# Shaping a minibinder against a HicB-like antitoxin domain

The starting design is a 64-residue minibinder that lays one helix and several strands against its target, a HicB-like antitoxin domain-containing protein.

Target sequence: MRYVYPCNIEGNETDGDGFTAIFPDVNGAITGGFTFKEALINAEDCLVVALSACVDCYEELPTPSPYQKGQELLTVQPVIAAQLDLYTAMREQNIGLPQLAQRLGISEDAAAPLLSLDYRTPIGQVIEAMYAVGCAPAVTEQVA

Starting design: SLDVMALIAELKKLDAEEPVEIEFGDYIVKVRPRRNSRGDVVYKAYVFEKGSDAPPVAYIGVRR

Modelled complex:
């Protein structure tokens, strides 16, 4: 799957308490909103922040649990999914940023944005890095 | 304990274009403004307990 995680969005629609969004599979991933829609929008961004923390620590990405009735299913934008595919391939090969930079013929400073789940990273550069580690990009990653 | 909705309200008041650090009760919140691929402004917030070297206790995203 393309990084799809169940999210619990709970609250009531009365009296300004709003909604809390929590990812049961993603430690520390919590946000909310004053409406259900706002909580859902913020949850999309929250997922990226929490997964970024896993990447920063070179940790295995959390495994999504099976859907349960009442949960929302949330995913990441295509450029982020491509970056997570790249990261996963790097972990499988036990290579870090220095080895990636070497394969690309660039400095580590130039390679670092490839692993920053930063919405400003050009997807074309992520795709090039994926080929360098033998990881073929999915069609949806090319549409961003 | 962390009052997530109160923090979200504080974050929505920010008009930041560069990283900023704010105090929120017993927490320090490091905020990184970013634009997603659609151009929306997103605050990536990392919540730390004051005086601790521990990893963040919460990772919060807030779309402005």

The binder's helix rests on the target strand running from Ile30 to Gly33. The binder's fourth strand hydrogen bonds to target Gly28 and Thr31 and, with the third strand, faces the target helix bearing Glu44, Asp45 and Val49.

Structures and outcomes alike come from computing and comparing models, with nothing measured. Each design is made from, and judged against, the best so far, called the template. Replacements are always in the binder.

## The binder's helix and fourth strand

What happens with Ile8→Ala + Tyr59→Arg? Predicted binding is much weaker, and the model cannot place the binder reliably. In the template, Ile8 rests on target Thr31 and Gly32, while Tyr59 covers target Gly28, Val49, Ala50 and Ala53. Shrinking one side chain and putting a charge on that nonpolar patch could each be costly, but their effects cannot be separated.

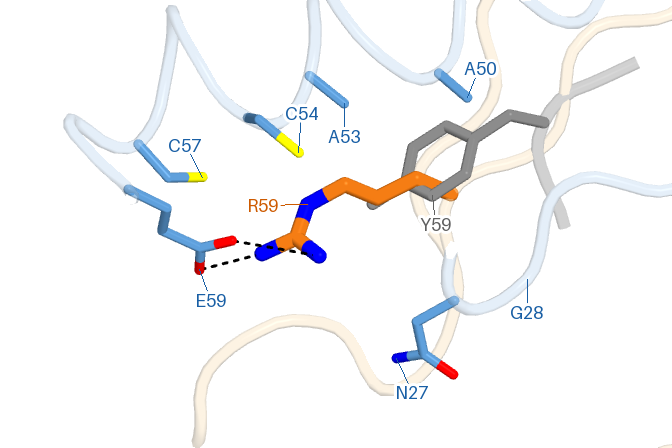
Tyr59→Arg near target Gly28, Ala50 and Ala53, with the old side chain gray, the new one orange and target residues blue. Throughout, dashed lines are the polar contacts of just the one model drawn; only those that persist from model to model count as bonds in the text.

How does Met5→Gln + Lys12→Gln fare? This design is expected to be a weaker binder. Met5 lies across target Gly32, Gly33 and Phe34, whereas Gln5 hydrogen bonds to target Thr20 and the Phe19 backbone. At binder position 12, the salt bridge to target Glu38 becomes a neutral hydrogen bond. The new polar contacts apparently do not repay the lost packing and charge pairing.

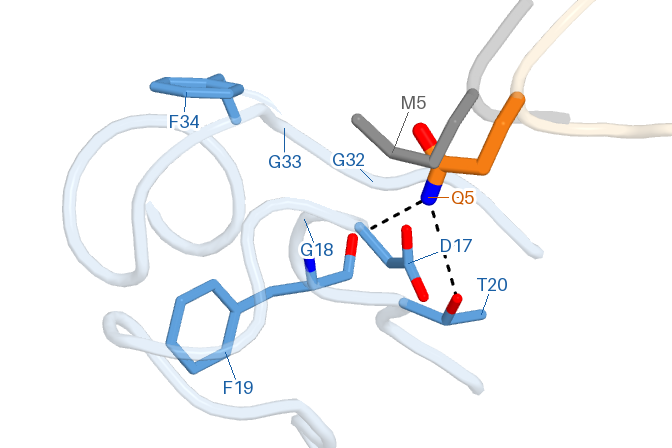
Met5→Gln beside target Phe19, Thr20 and Gly32 to Phe34.

What does Arg63→Pro do? It makes predicted binding far weaker, with no dependable bound arrangement. Arg63 packs against target Ile41, hydrogen bonds through its backbone to target Asn42, and forms salt bridges with target Glu44 and Asp45. Proline has no charge, reach or backbone NH, so it probably cannot support this network.

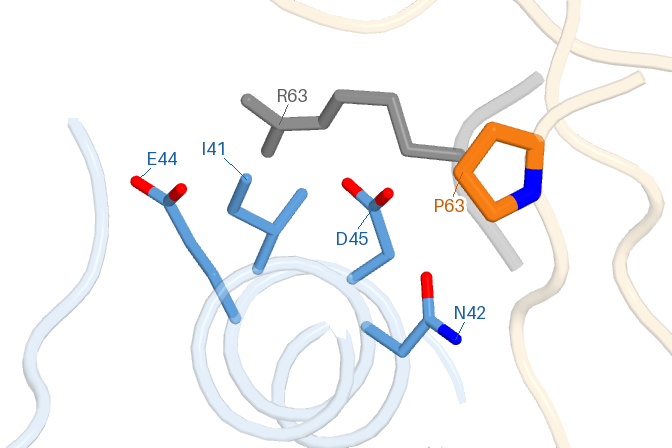
Arg63→Pro with target Ile41, Asn42, Glu44 and Asp45.

What comes of Ile8→Lys + Tyr59→Phe? A much weaker binder is expected, and its position on the target is uncertain. Phenylalanine keeps the ring that covers target Ala50 and Ala53, while lysine brings a charge to the close contact with target Thr31 and Gly32. Chemistry makes lysine the likelier culprit, though neither replacement is tested alone.

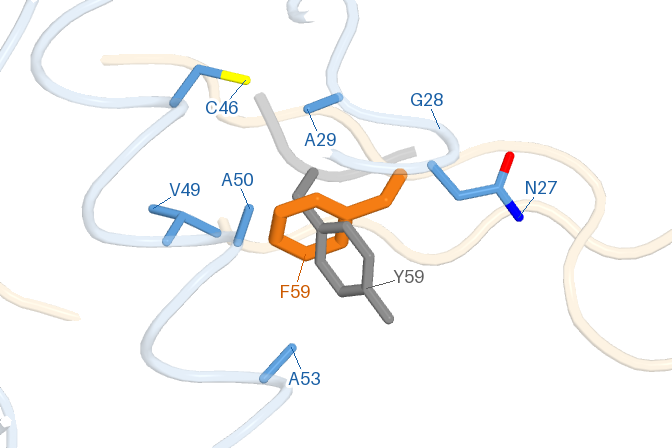
Tyr59→Phe with target Gly28, Val49, Ala50 and Ala53.

Where does Val4→Asn + Met5→Leu lead? Predicted binding is weaker. Asn4 stays against target Ile30 but trades valine's packing on target Thr31 for a hydrogen bond to its backbone. Leu5 keeps target Gly32 and Gly33 and reaches Gly18 in place of Phe34. Binder Ile60 also leaves target Thr31, so thinner nonpolar cover there may explain the result.

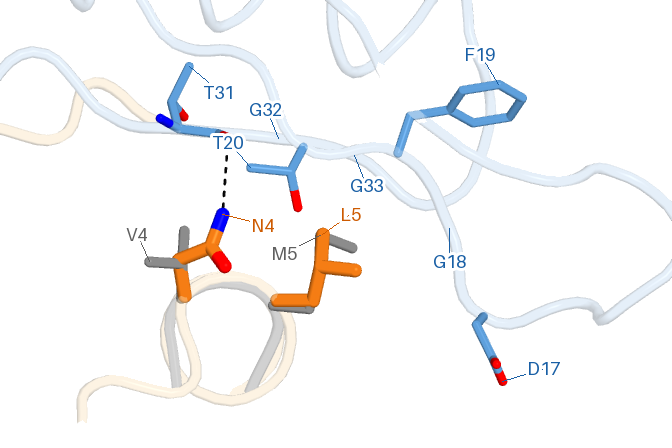
Val4→Asn + Met5→Leu beside target Gly18 and Thr31 to Gly33.

What is the effect of Gly61→Leu? Predicted binding becomes much weaker, and no convincing complex emerges. The backbone of Gly61 hydrogen bonds to target Thr31, close to the target helix. A leucine side chain is probably too large for the space between the two proteins.

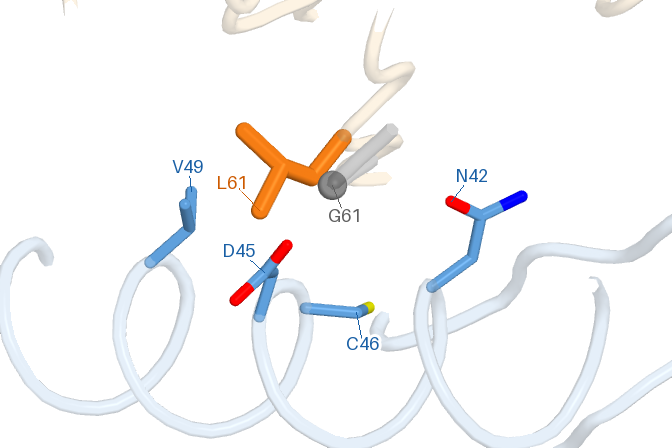
Gly61→Leu facing target Asn42, Asp45, Cys46 and Val49.

How does Arg63→His compare with the template? It is expected to be a weaker binder. His63 only grazes target Ile41 and Asn42, and the salt bridges to target Glu44 and Asp45 disappear. Shorter and mostly uncharged, histidine seems a poor partner for this acidic patch.

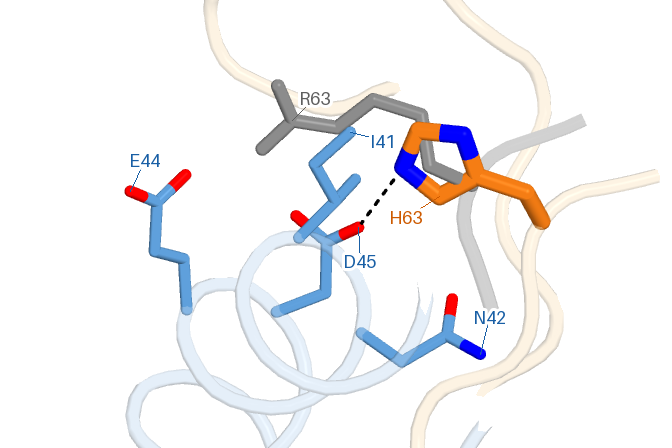
Arg63→His with target Ile41, Asn42, Glu44 and Asp45.

What follows from Met5→Arg? Weaker binding is predicted. Arg5 leaves methionine's place on target Gly32 to Phe34 for target Asn12, Asp17 and Gly18, hydrogen bonding to the Asp17 backbone. Binder Ile60 also loses target Thr31, and binder Arg63 its salt bridge to target Glu44. The flat glycine surface likely prefers a nonpolar cover.

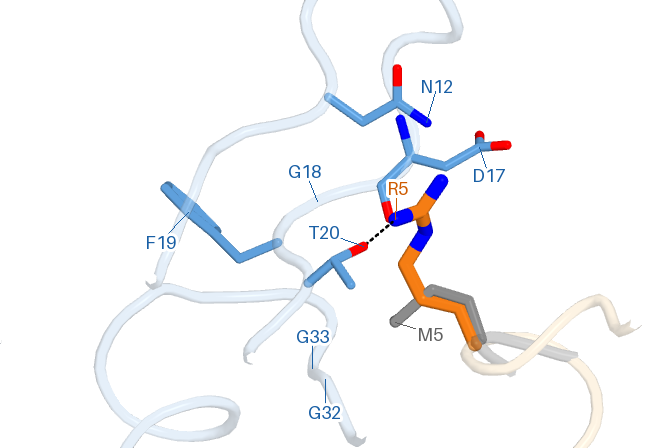
Arg63's counterpart in this view is not drawn; see below.

What does Ile8→Val bring? Predicted binding is stronger, and this design becomes the template. Valine, one carbon smaller, stays on target Gly32 but gives up Thr31. Binder Ser37 also loses its hydrogen bond to target Gln77, and binder Arg63 its salt bridge to target Glu44. These losses do not explain the gain, though a smaller side chain may let the helix sit more comfortably.

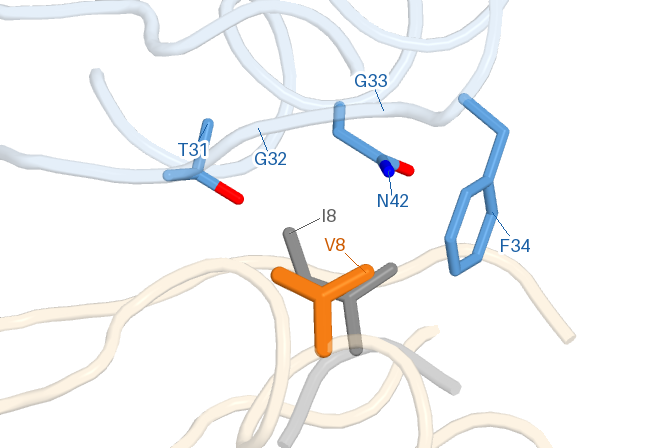
Ile8→Val beside target Thr31 and Gly32.

## The binder's strands and their neighbors

What happens with Ala58→Ser? The design is expected to be a weaker binder. Both side chains make only glancing contact with target Gly28 and Ile30, so the added hydroxyl gains no evident partner. Nearby, binder Ile60 loses its packing on target Ile30, which may account for the decline.

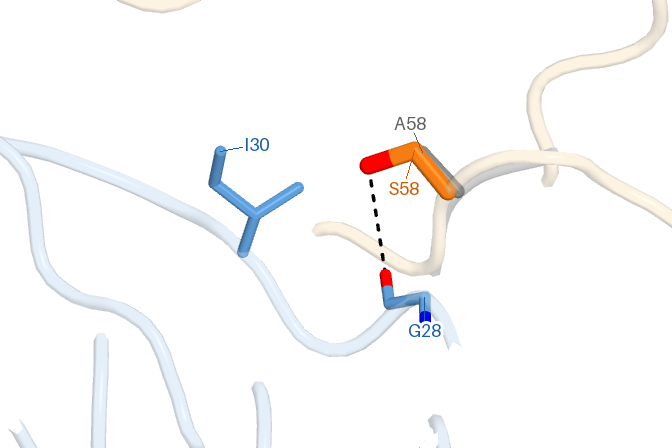
Ala58→Ser near target Gly28 and Ile30.

How does Tyr59→Val fare? Predicted binding is weaker. In this template, Tyr59 pairs its backbone with target Gly28 and Ile30 and packs on Gly28, Ala50 and Ala53. Valine keeps the alanines and touches target Val49, but loses the Ile30 bond and the packing on Gly28. Despite new hydrogen bonds elsewhere, the ring seems better suited to spanning this patch.

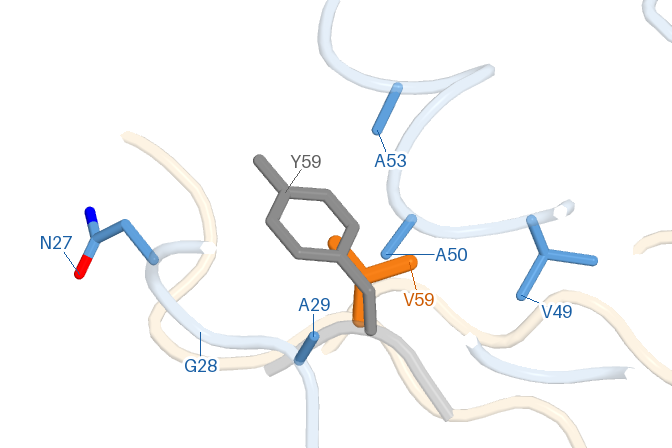
Tyr59→Val with target Gly28, Val49, Ala50 and Ala53.

What comes of Ala9→Trp + Val42→Lys? Far weaker binding is predicted. Trp9 packs on target Phe34, which alanine hardly reaches, and Lys42 adds a salt bridge to valine's contact with target Asp45. Both look favorable, so the contacts leave the outcome unexplained. Crowding by either larger side chain is one possibility.

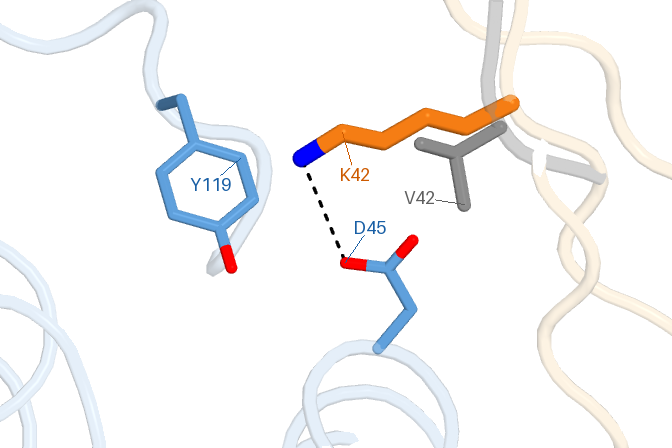
Val42→Lys with target Asp45 and Tyr119.

What does Tyr59→Asn + Val62→Gln do? This design is expected to be a much weaker binder, with no trustworthy placement on the target. Asparagine puts a short polar group where the ring covers target Ala50 and Ala53. Val62 only brushes target Thr31 and Asn42, so position 59 is the more obvious suspect, although glutamine could disturb the strand.

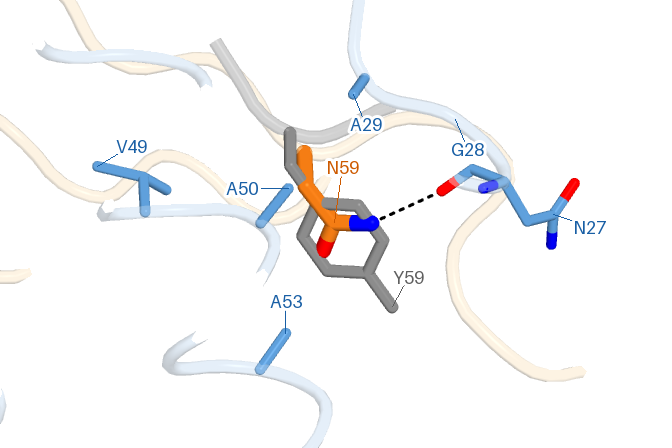
Tyr59→Asn with target Gly28, Val49, Ala50 and Ala53.

Where does Met5→Ile + Lys44→Arg lead? Predicted binding is much stronger, and both replacements enter the template. Ile5 packs on target Phe19 and Gly32, where methionine spans Gly32 to Phe34. Arg44 keeps lysine's contact with target Val49 and adds a hydrogen bond to the target Leu117 backbone. Binder Arg63 also regains its salt bridge to target Glu44. Compact nonpolar packing and arginine's reach may both help, but neither is isolated.

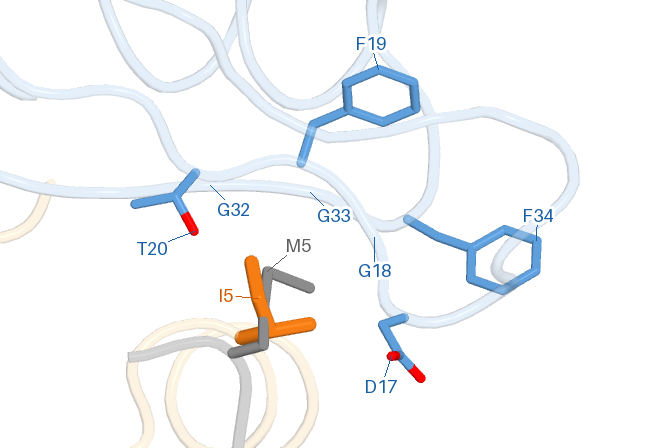
Met5→Ile beside target Phe19 and Gly32 to Phe34.

## Along the target's acidic helix

How does Ala58→Tyr + Arg63→His compare? A weaker binder is expected. Tyr58 packs on target Ile30, which alanine only skims. His63 retains arginine's contacts with target Ile41 and Asn42 but not the salt bridges to Glu44 and Asp45. Histidine alone also weakens predicted binding in an earlier template, so it plausibly contributes here, and tyrosine's own effect is unknown.

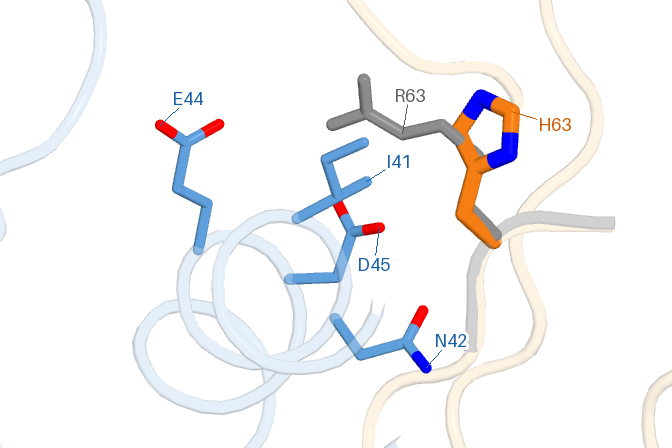
Arg63→His against target Ile41, Asn42, Glu44 and Asp45.

What is the effect of Arg63→Thr? Predicted binding is far weaker. Threonine keeps the backbone hydrogen bond to target Asn42 and hydrogen bonds to target Asp45, but loses the salt bridges and the packing on target Ile41. Binder Ile60 also slips off target Ile30. A short, neutral side chain apparently cannot stand in for a long, positive one.

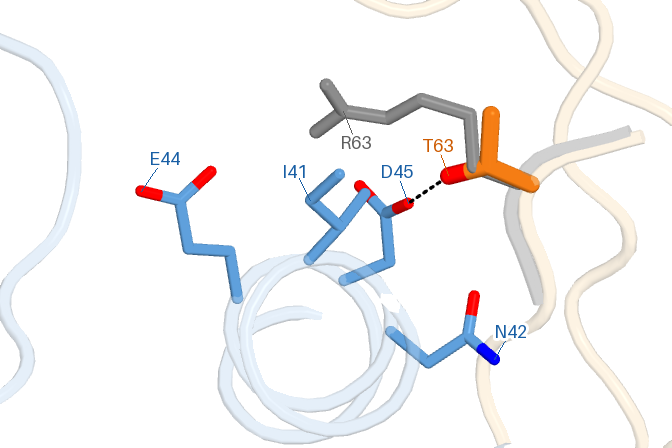
Arg63→Thr with target Ile41, Asn42, Glu44 and Asp45.

What follows from Gly61→Ala? The design is expected to be a stronger binder and becomes the template. Ala61 keeps the backbone hydrogen bond to target Thr31, and its methyl group packs on target Asp45 and Cys46, probably filling a gap too small for leucine. Elsewhere, binder Arg38 takes over the salt bridge to target Glu44 from binder Arg63, and binder Arg34 loses its bridge to target Asp118.

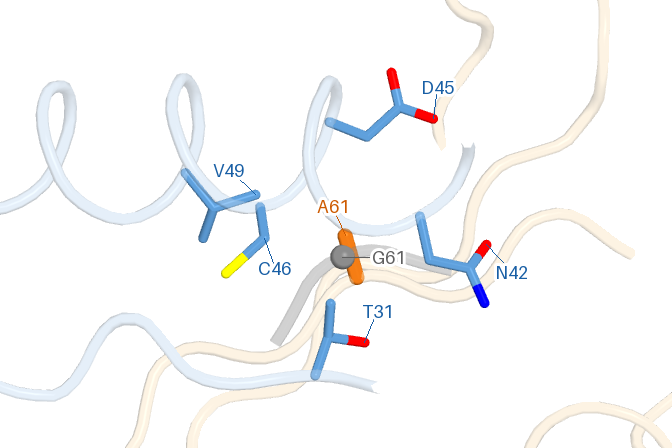
Gly61→Ala with target Thr31, Asp45 and Cys46.

What does Arg63→Lys bring? Predicted binding is essentially unchanged, and the template keeps arginine. Lysine preserves the backbone hydrogen bond to target Asn42 but not the packing on target Ile41. Neither residue forms a salt bridge here, so a long, positive side chain near the acidic patch may matter more than any particular pairing.

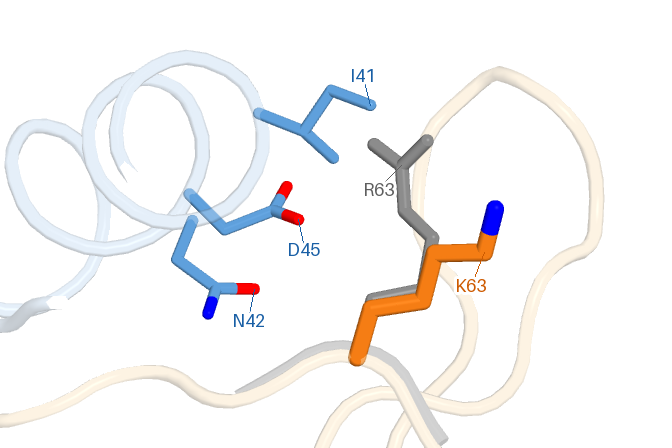
Arg63→Lys with target Ile41, Asn42 and Asp45.

What happens with Arg38→Tyr + Ala61→Thr? Much weaker binding is predicted. Tyr38 swaps the salt bridge to target Glu44 for a hydrogen bond and packs on target Glu44 and Gln77. Thr61 keeps alanine's contacts and adds target Val49 and a backbone bond to target Ile30. Meanwhile, binder Tyr46 and Tyr59 lose target Val49, and binder Arg44 loses target Leu117. Threonine may wedge the surfaces apart, though the lost charge could also be responsible.

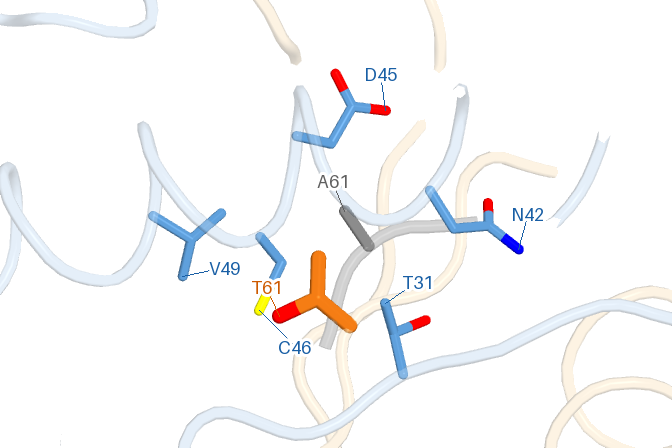
Ala61→Thr with target Thr31, Asp45, Cys46 and Val49.

## What this target wants from a binder

The best design carries Met5→Ile + Ile8→Val + Lys44→Arg + Gly61→Ala. Its interface is modelled with confidence, and it is expected to be a much stronger binder than the starting design.

Best design: SLDVIALVAELKKLDAEEPVEIEFGDYIVKVRPRRNSRGDVVYRAYVFEKGSDAPPVAYIAVRR

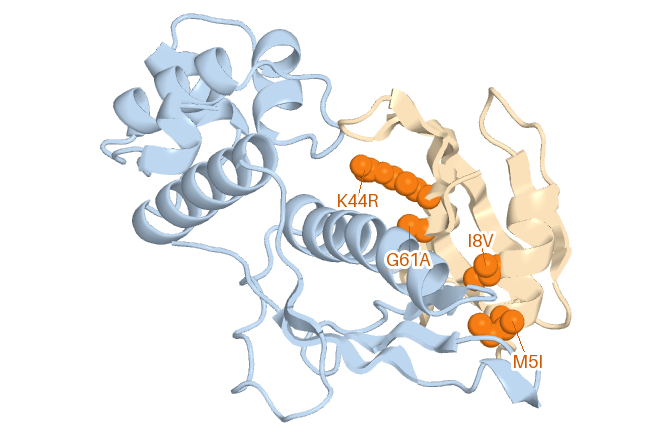
The whole final complex, with the target pale blue, the binder pale orange and side chains that differ from the start as orange spheres.

On the binder's helix, the predictions favor compact nonpolar side chains: Val4 on target Ile30 and Thr31, Ile5 on target Phe19, Thr20 and Gly32, and Val8 on target Gly32. On the fourth strand, they favor backbone pairing with the target, Tyr59 over target Val49, Ala50 and Ala53, and just a methyl group at position 61.

Positive side chains suit the edges. Arginine or lysine serves at binder position 63, and the best design pairs its Lys12 with target Glu38, its Arg38 with target Glu44, and its Arg44 with the target Leu117 backbone, although those three are only varied alongside other replacements.

The predictions argue against polar or charged residues on the helix's packing face, serine at 58, losing the ring at 59, bulk at 61, and shorter neutral residues at 63. Throughout, they appear to favor a close fit over simply adding contacts.